# Design review: a nanobody against ribosomal protein bS16

Target, bacterial small ribosomal subunit protein bS16: MLRIRLSRHGRKKDPHYRVVVAEKHKAREGRFVEIVGYYNPALKPVRLKLDLDRIEHWVKQGAQPSNTVRVLINKVRQST

Starting nanobody (VHH): QVQLVESGGGSAQPGGSLRLSCAVSGSISDIHIAGWFRQAPGKQRELVARIQRVGDYINYADSVKGRFTISRDNGWNTVYLQSNSLKPEDSAVYYCNVNTDPDDDDGEDGYWGQGTQVTVSS

Predicted structure:
Amino acid sequence: MLRIRLSRHGRKKDPHYRVVVAEKHKAREGRFVEIVGYYNPALKPVRLKLDLDRIEHWVKQGAQPSNTVRVLINKVRQST
Amino acid sequence: QVQLVESGGGSAQPGGSLRLSCAVSGSISDIHIAGWFRQAPGKQRELVARIQRVGDYINYADSVKGRFTISRDNGWNTVYLQSNSLKPEDSAVYYCNVNTDPDDDDGEDGYWGQGTQVTVSS
């Protein structure tokens, strides 16, 4: 089953994330179908960027966003 | 070694309250998800409440919404479950779970405590 979920960027302990489309088990191996966003809460200002058109495409193909991703999508839709 | 120790369980009357605590110790880096699960005899373990660092997202099972509150300290060294308006169907062993994955979709991965019994008289 395809998921849209967060993935840690790199191996250092910092709040730096990518939003990826991946098979549930393959995301842990660093294998993903597409990167559809990033989230860096440590930047000034906080960087949150999502490719909503690509996310919608994958959802229509049956990909399931995680609850965290759903929250991030809502934040982006409410920001201009 | 990482250790999770639950406490605060015990007996309560219907309508009563219990505050569960989960002390996290040992060598663990950057907890991102913490949760409480419960398992009644003969039933599968179910999610009660989960708190996630990213997005400040909190999720509750429908059966406990408005009655239970999950929280944690700033360092993620202790996770709490304030359980109010207790019902006999809340009787179960309650387990704490923590995870370093920033987004463990349906995860039961991570570290588990040994559980604490909550018994609400019928």
């Amino acid at each position: 089953m395809l998921r849209i979920r967060l993935s840690r960027h790199g191996r250092k302990k910092d709040p730096h994330y990518r939003v990826v489309v991946a098979e549930k088990h393959k995301a842990r191996e660093g294998r993903f179908v597409e990167i559809v966003g990033y989230y860096n809460p440590a930047l000034k200002p906080v960087r949150l960027k999502l490719d909503l058109d690509r996310i919608e495409h994958w959802v229509k193909q049956g990909a399931q966003p995680s609850n965290t991703v759903r929250v991030l999508i809502n934040k982006v839709r409410q920001s201009t | 070694q990482v250790q999770l120790v639950e406490s605060g369980g015990g007996s309560a009357q219907p309508g009563g309250s219990l505050r569960l605590s989960c002390a996290v110790s040992g060598s663990i880096s950057d907890i991102h998800i913490a949760g409480w699960f419960r398992q009644a005899p003969g039933k599968q373990r179910e999610l009660v409440a989960r708190i996630q660092r990213v997005g400040d997202y909190i999720n509750y099972a429908d059966s406990v919404k408005g009655r239970f509150t999950i929280s944690r300290d700033n360092g993620w060294n202790t996770v709490y479950l304030q359980s109010n308006s207790l019902k006999p169907e809340d009787s179960a062993v309650y387990y704490c779970n923590v995870n370093t994955d920033p987004d463990d979709d349906d995860g039961e991965d991570g570290y588990w405590g040994q559980g604490t019994q909550v018994t609400v008289s019928s």

The site spanned the target's strands around R3, R5, L6, R8, Y17 and Y39, a helical stretch from N67 to V71, and the basic K24 and R28. The binder's acidic CDR3 faced the positive charges, CDR2 lay against the helix and neighbouring strands, and CDR1 reached target Y17. Numbering is sequential along each chain, not by an antibody scheme. Every structure and outcome here was computed, not measured.

## 1. G55->N + D109->S

With G55->N + D109->S, the nanobody became a weaker predicted binder than the start. Binder G55 had grazed target V71, and D109 had formed a salt bridge with target R28, which serine cannot do. The variant had no reliable pose, and neither mutation could be blamed alone.

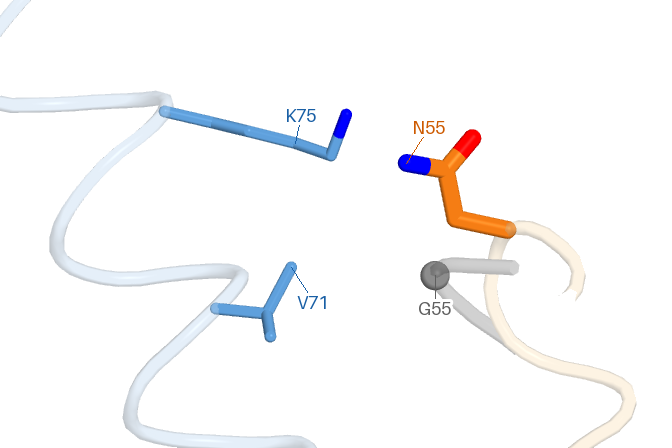
G55->N near target V71 and K75, overlaid on the earlier pose, with the old side chain gray, the new one orange and target residues blue. Each close-up shows one of several predicted models, with close polar atoms joined by dashes; only those that persist from model to model count as bonds in the text.

## 2. D30->Y

D30->Y was expected to make binding less potent. The CDR1 aspartate had only brushed target R8, and the tyrosine could not be placed with confidence. Losing a negative charge near a basic surface may have mattered.

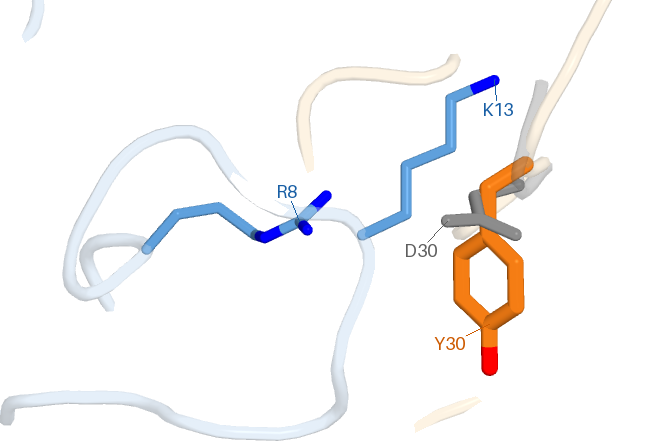
D30->Y near target R8 and K13, overlaid on the earlier pose.

## 3. H32->F

For H32->F, the prediction was reduced binding. Binder H32 had both rested against target Y17 and hydrogen-bonded to it. Phenylalanine keeps a ring but lacks the polar nitrogens, a plausible cause, though the new pose was uncertain.

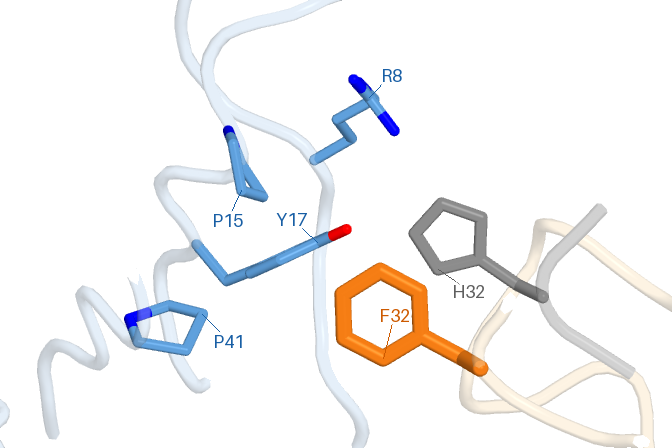
H32->F with target R8, P15, Y17 and P41.

## 4. V54->L

Once V54->L was introduced, modelled binding weakened. This CDR2 valine had nestled among target L6, Y17, Y39 and T68. No dependable pose emerged, but the longer leucine may have crowded the space.

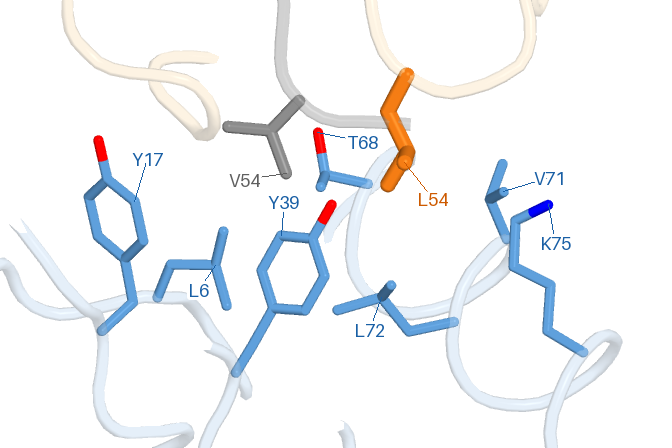
V54->L among target L6, Y17, Y39 and T68.

## 5. D105->Y

D105->Y lowered predicted potency. The CDR3 aspartate had formed salt bridges with target R3 and R5. A bulky neutral ring cannot supply that charge pairing, which probably contributed, although its placement was unresolved.

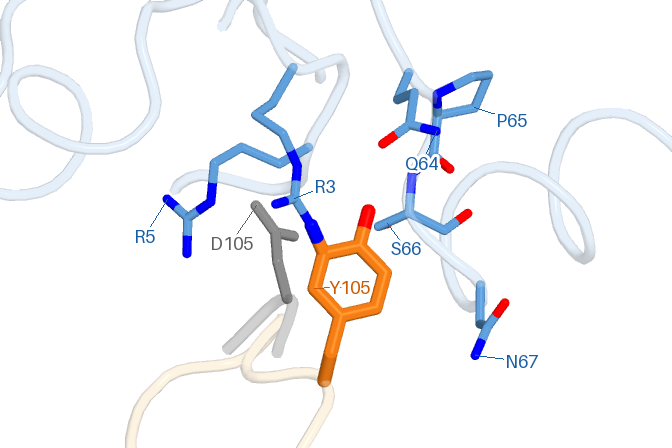
D105->Y near target R3, R5, S66 and N67.

## 6. Y57->T + P102->E

The computed call on Y57->T + P102->E was little change in binding. Binder T57 lost the tyrosine's contact with target V71, while E102 kept the proline's contact with R8 but not Y17. The pose shifted: binder D105 gained target S66, H32 left Y17, and V54 left T68. These contacts did not explain the even result.

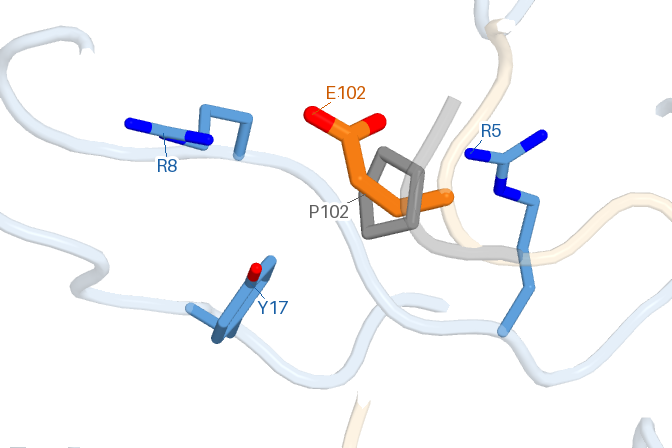
P102->E with target R5, R8 and Y17.

## 7. D106->Q

D106->Q gave a weaker binder in the model. The aspartate had paired with target K24, and neutral glutamine cannot form that salt bridge. This was the likely cost, though no trustworthy pose was available.

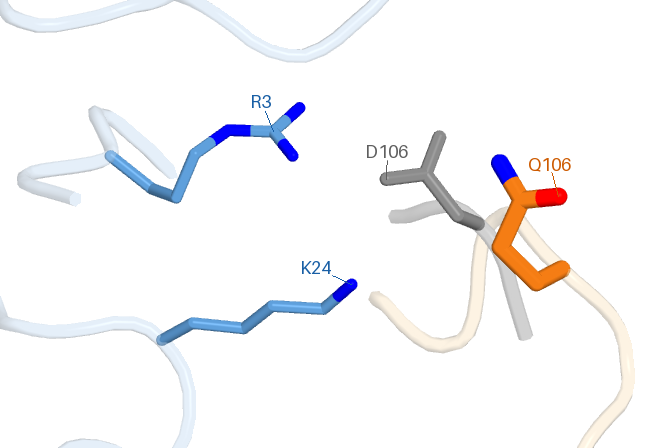
D106->Q near target R3 and K24, overlaid on the earlier pose.

## 8. P102->A

P102->A left expected potency about equal. Alanine still touched target Y17 but lost the proline's contact with R8, suggesting that the rigid ring was not essential in this part of CDR3.

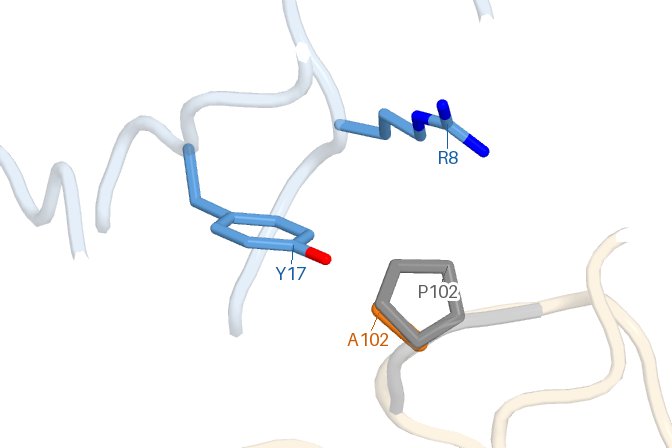
P102->A with target R8 and Y17.

## 9. S29->A

For S29->A, the prediction was essentially unchanged binding. Binder S29 had no stable contact with the target, so its hydroxyl probably offered little, although the variant's pose was uncertain.

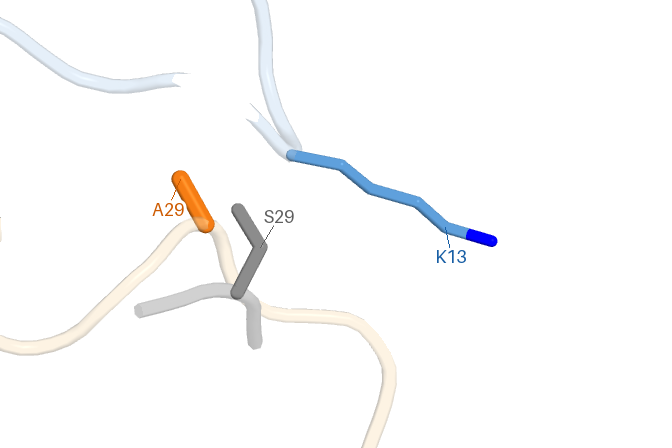
S29->A near target K13.

## 10. S29->D + H32->F

With S29->D + H32->F, the nanobody was predicted to bind more weakly and had no convincing pose. Binder S29 had no lasting contact to lose, whereas phenylalanine again could not make the H32 hydrogen bond to target Y17. H32->F alone had fared similarly, so it could account for the loss. The starting design remained the best design so far.

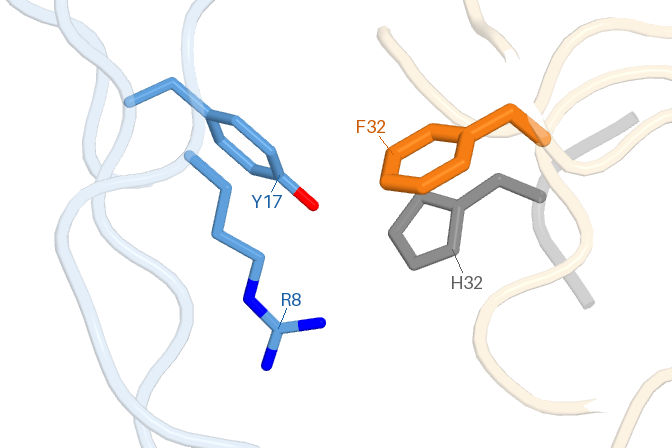
H32->F with target R8 and Y17.

## 11. Q52->K + Y57->L

Q52->K + Y57->L raised predicted potency, and both were carried forward. Binder K52 kept the glutamine's hydrogen bond to target T68 and added one to N67. Where Y57 had touched only target V71, L57 lay against N67, T68 and V71. A long donor and a compact hydrophobe seemed to suit this helix, but their shares of the gain could not be separated.

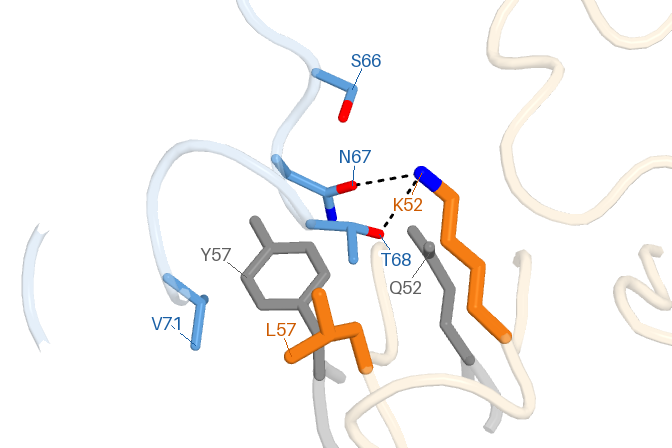
Q52->K + Y57->L with target S66, N67, T68 and V71.

## 12. D103->R

The computed call on D103->R was sharply reduced binding relative to the new best design. Binder D103 had sat against target R5 and L6, hydrogen-bonding to the L6 backbone and to S66 and T68. Arginine gave no reliable pose. A long cation probably could not replace a small hydrogen-bond acceptor beside R5.

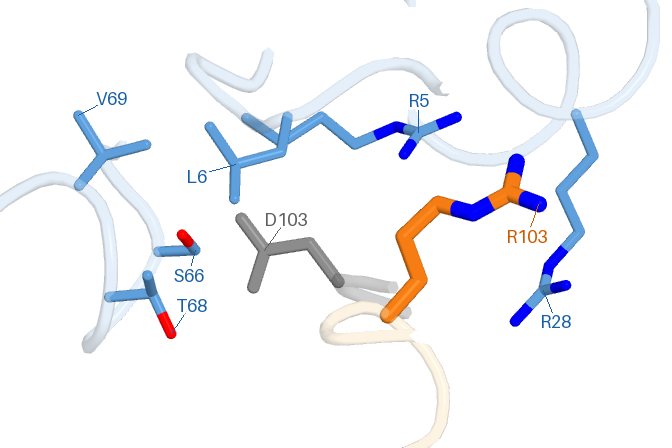
D103->R with target R5, L6, S66 and T68.

## 13. G55->I

Once G55->I was introduced, modelled binding tightened, and this became the best design so far. Glycine had made no consistent contact, whereas isoleucine settled against target Y39, T68 and V71. Covering this largely nonpolar patch apparently outweighed binder V54 losing target T68 and P102 losing S7 and R8.

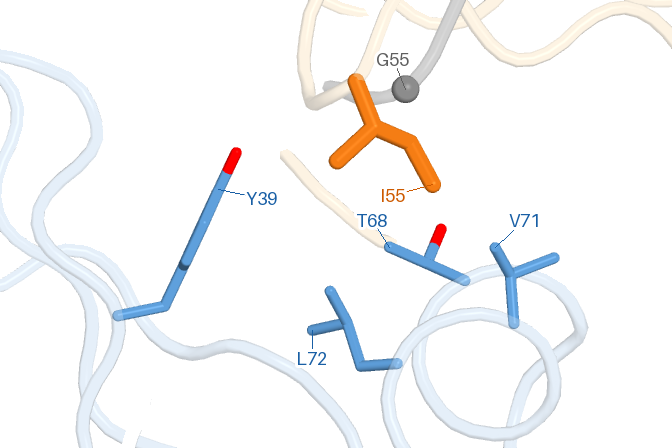
G55->I with target Y39, T68, V71 and L72.

## 14. L57->E + D103->H

L57->E + D103->H was expected to be far less potent, and its pose was unresolved. Glutamate put a charge where binder L57 had lain on target N67 and T68. Histidine replaced the aspartate that bonded to target L6, S66 and T68. Step 12 made D103 a suspect, but either mutation could have contributed.

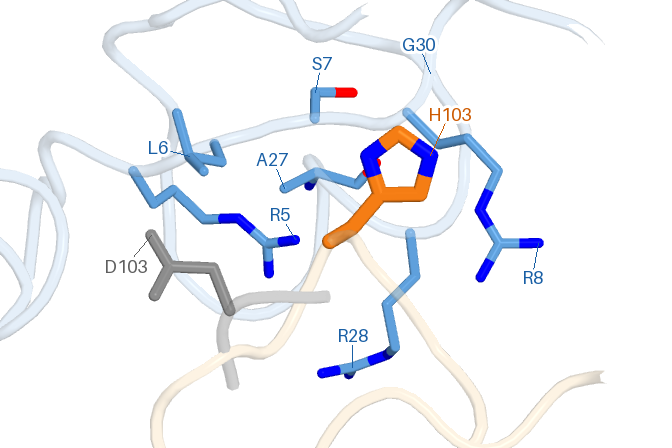
D103->H near target R5, L6, S7 and R8, overlaid on the earlier pose.

## 15. D105->K

For D105->K, the prediction was a large drop in binding. By now, binder D105 rested on target S66 and hydrogen-bonded to the N67 backbone. Lysine instead lay against target R3, placing positive charges together, and binder E108 lost its salt bridge to K24. Repulsion probably outweighed the packing gained by binder V54 on target T68 and P102 on L6 and S7.

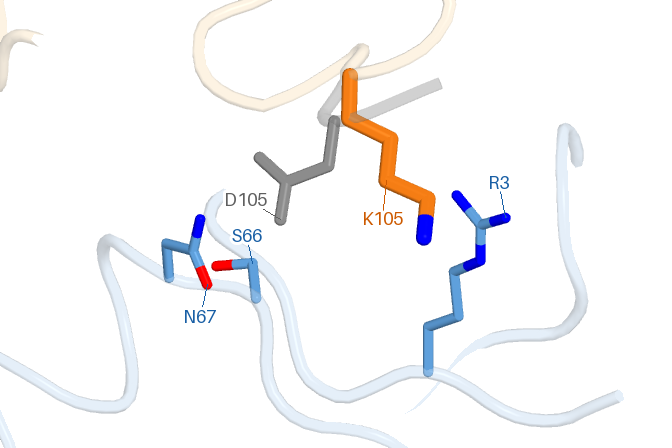
D105->K with target R3, S66 and N67.

## 16. S29->R

S29->R made the nanobody neither a tighter nor a weaker predicted binder. Neither side chain held a contact with the target, consistent with the tolerance of alanine at this CDR1 position.

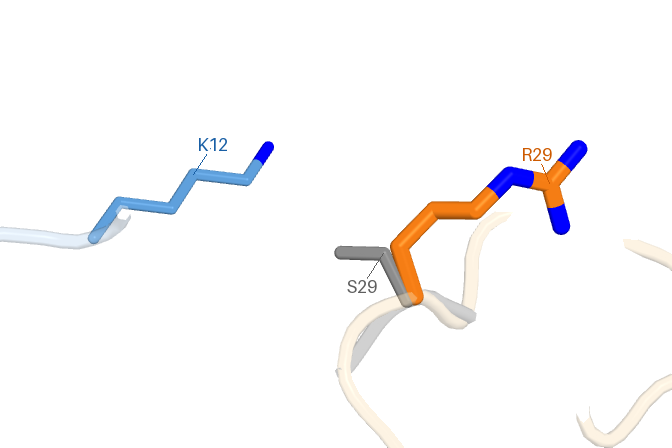
S29->R near target K12.

## 17. P102->I

P102->I increased expected potency and was kept. Proline had been touching only target Y17, while isoleucine reached L6, S7, R8 and Y17. Binder D109 also gained a hydrogen bond to target H25, though H32 lost its bond to Y17 and V54 its contact with Y39. Since alanine had changed little, the gain probably came from added nonpolar bulk rather than from removing proline.

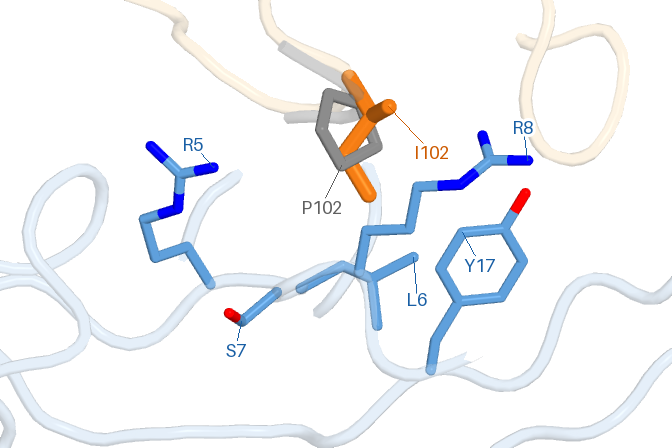
P102->I with target L6, S7, R8 and Y17.

## 18. K52->L

The computed call on K52->L was much weaker binding. Lysine had hydrogen-bonded to target T68, which leucine merely grazed. Binder L57 also lost target N67 and T68, and N59 lost its hydrogen bond to N67. New contacts from binder V54 to target Y39, I55 to L72 and D105 to R3 did not compensate. A donor at 52 seemed to hold this edge of CDR2 against the helix.

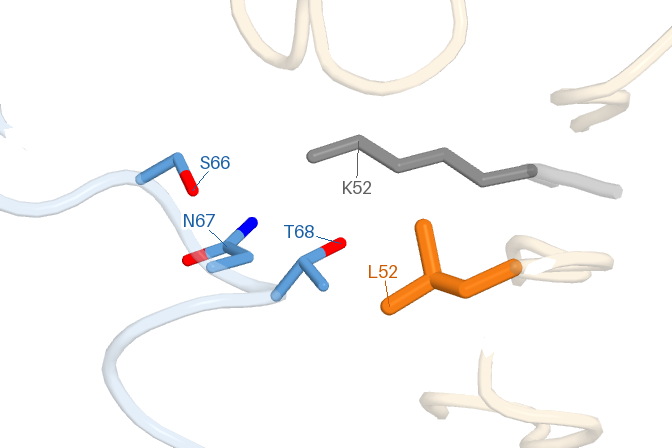
K52->L with target S66, N67 and T68.

## 19. I55->M + D105->N

With I55->M + D105->N, modelled binding weakened. Methionine kept the isoleucine's contacts with target Y39, T68 and V71 and added L72. Asparagine lost the aspartate's hold on target S66 and the N67 backbone. That pointed toward binder position 105, although neither mutation was tested alone.

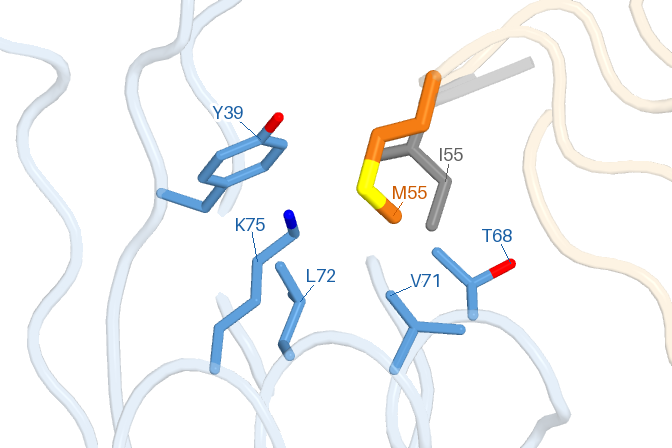
I55->M with target Y39, T68, V71 and L72.

## The resulting design

The best design overall came from step 17: QVQLVESGGGSAQPGGSLRLSCAVSGSISDIHIAGWFRQAPGKQRELVARIKRVIDLINYADSVKGRFTISRDNGWNTVYLQSNSLKPEDSAVYYCNVNTDIDDDDGEDGYWGQGTQVTVSS

It carried Q52->K + G55->I + Y57->L + P102->I and was predicted to bind far better than the start, with moderate confidence in the interface.

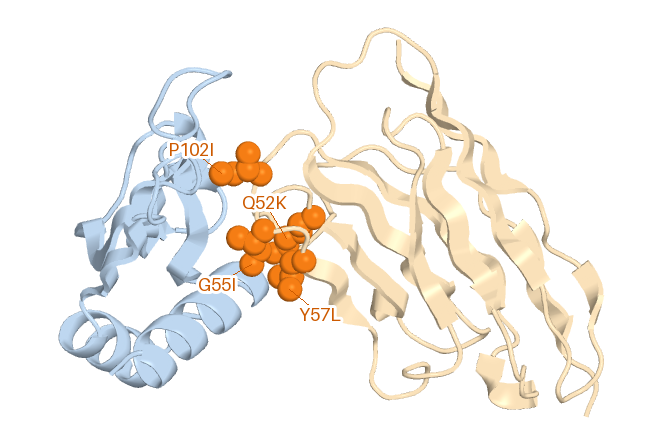
The final complex, with the target pale blue, the binder pale orange and the side chains that differ from the start as orange spheres.

## What this target wants

The predictions favored nonpolar side chains sized to the target's surface: binder I55 on Y39, T68 and V71, I102 on L6, S7, R8 and Y17, and the smaller V54 on L6 and Y17. Along the helix they favored a hydrogen-bond donor at binder 52 for target T68, with K52 and L57 supported as a pair.

They also favored an acidic CDR3. Binder D103 hydrogen-bonded to the target's L6 backbone, S66 and T68, and D105 to the N67 backbone, while D106 paired with R3 and K24. Further salt bridges joined binder D101 to target R5, E108 to K24, D109 to R28 and, from CDR1, D30 to K12, though only D30 was mutated alone.

Binder position 29 tolerated both alanine and arginine. The predictions argued against tyrosine at 30, phenylalanine at 32, leucine at 54 and removing the charge at 105 or 106, and most strongly against leucine at 52 or a positive charge at 103 or 105.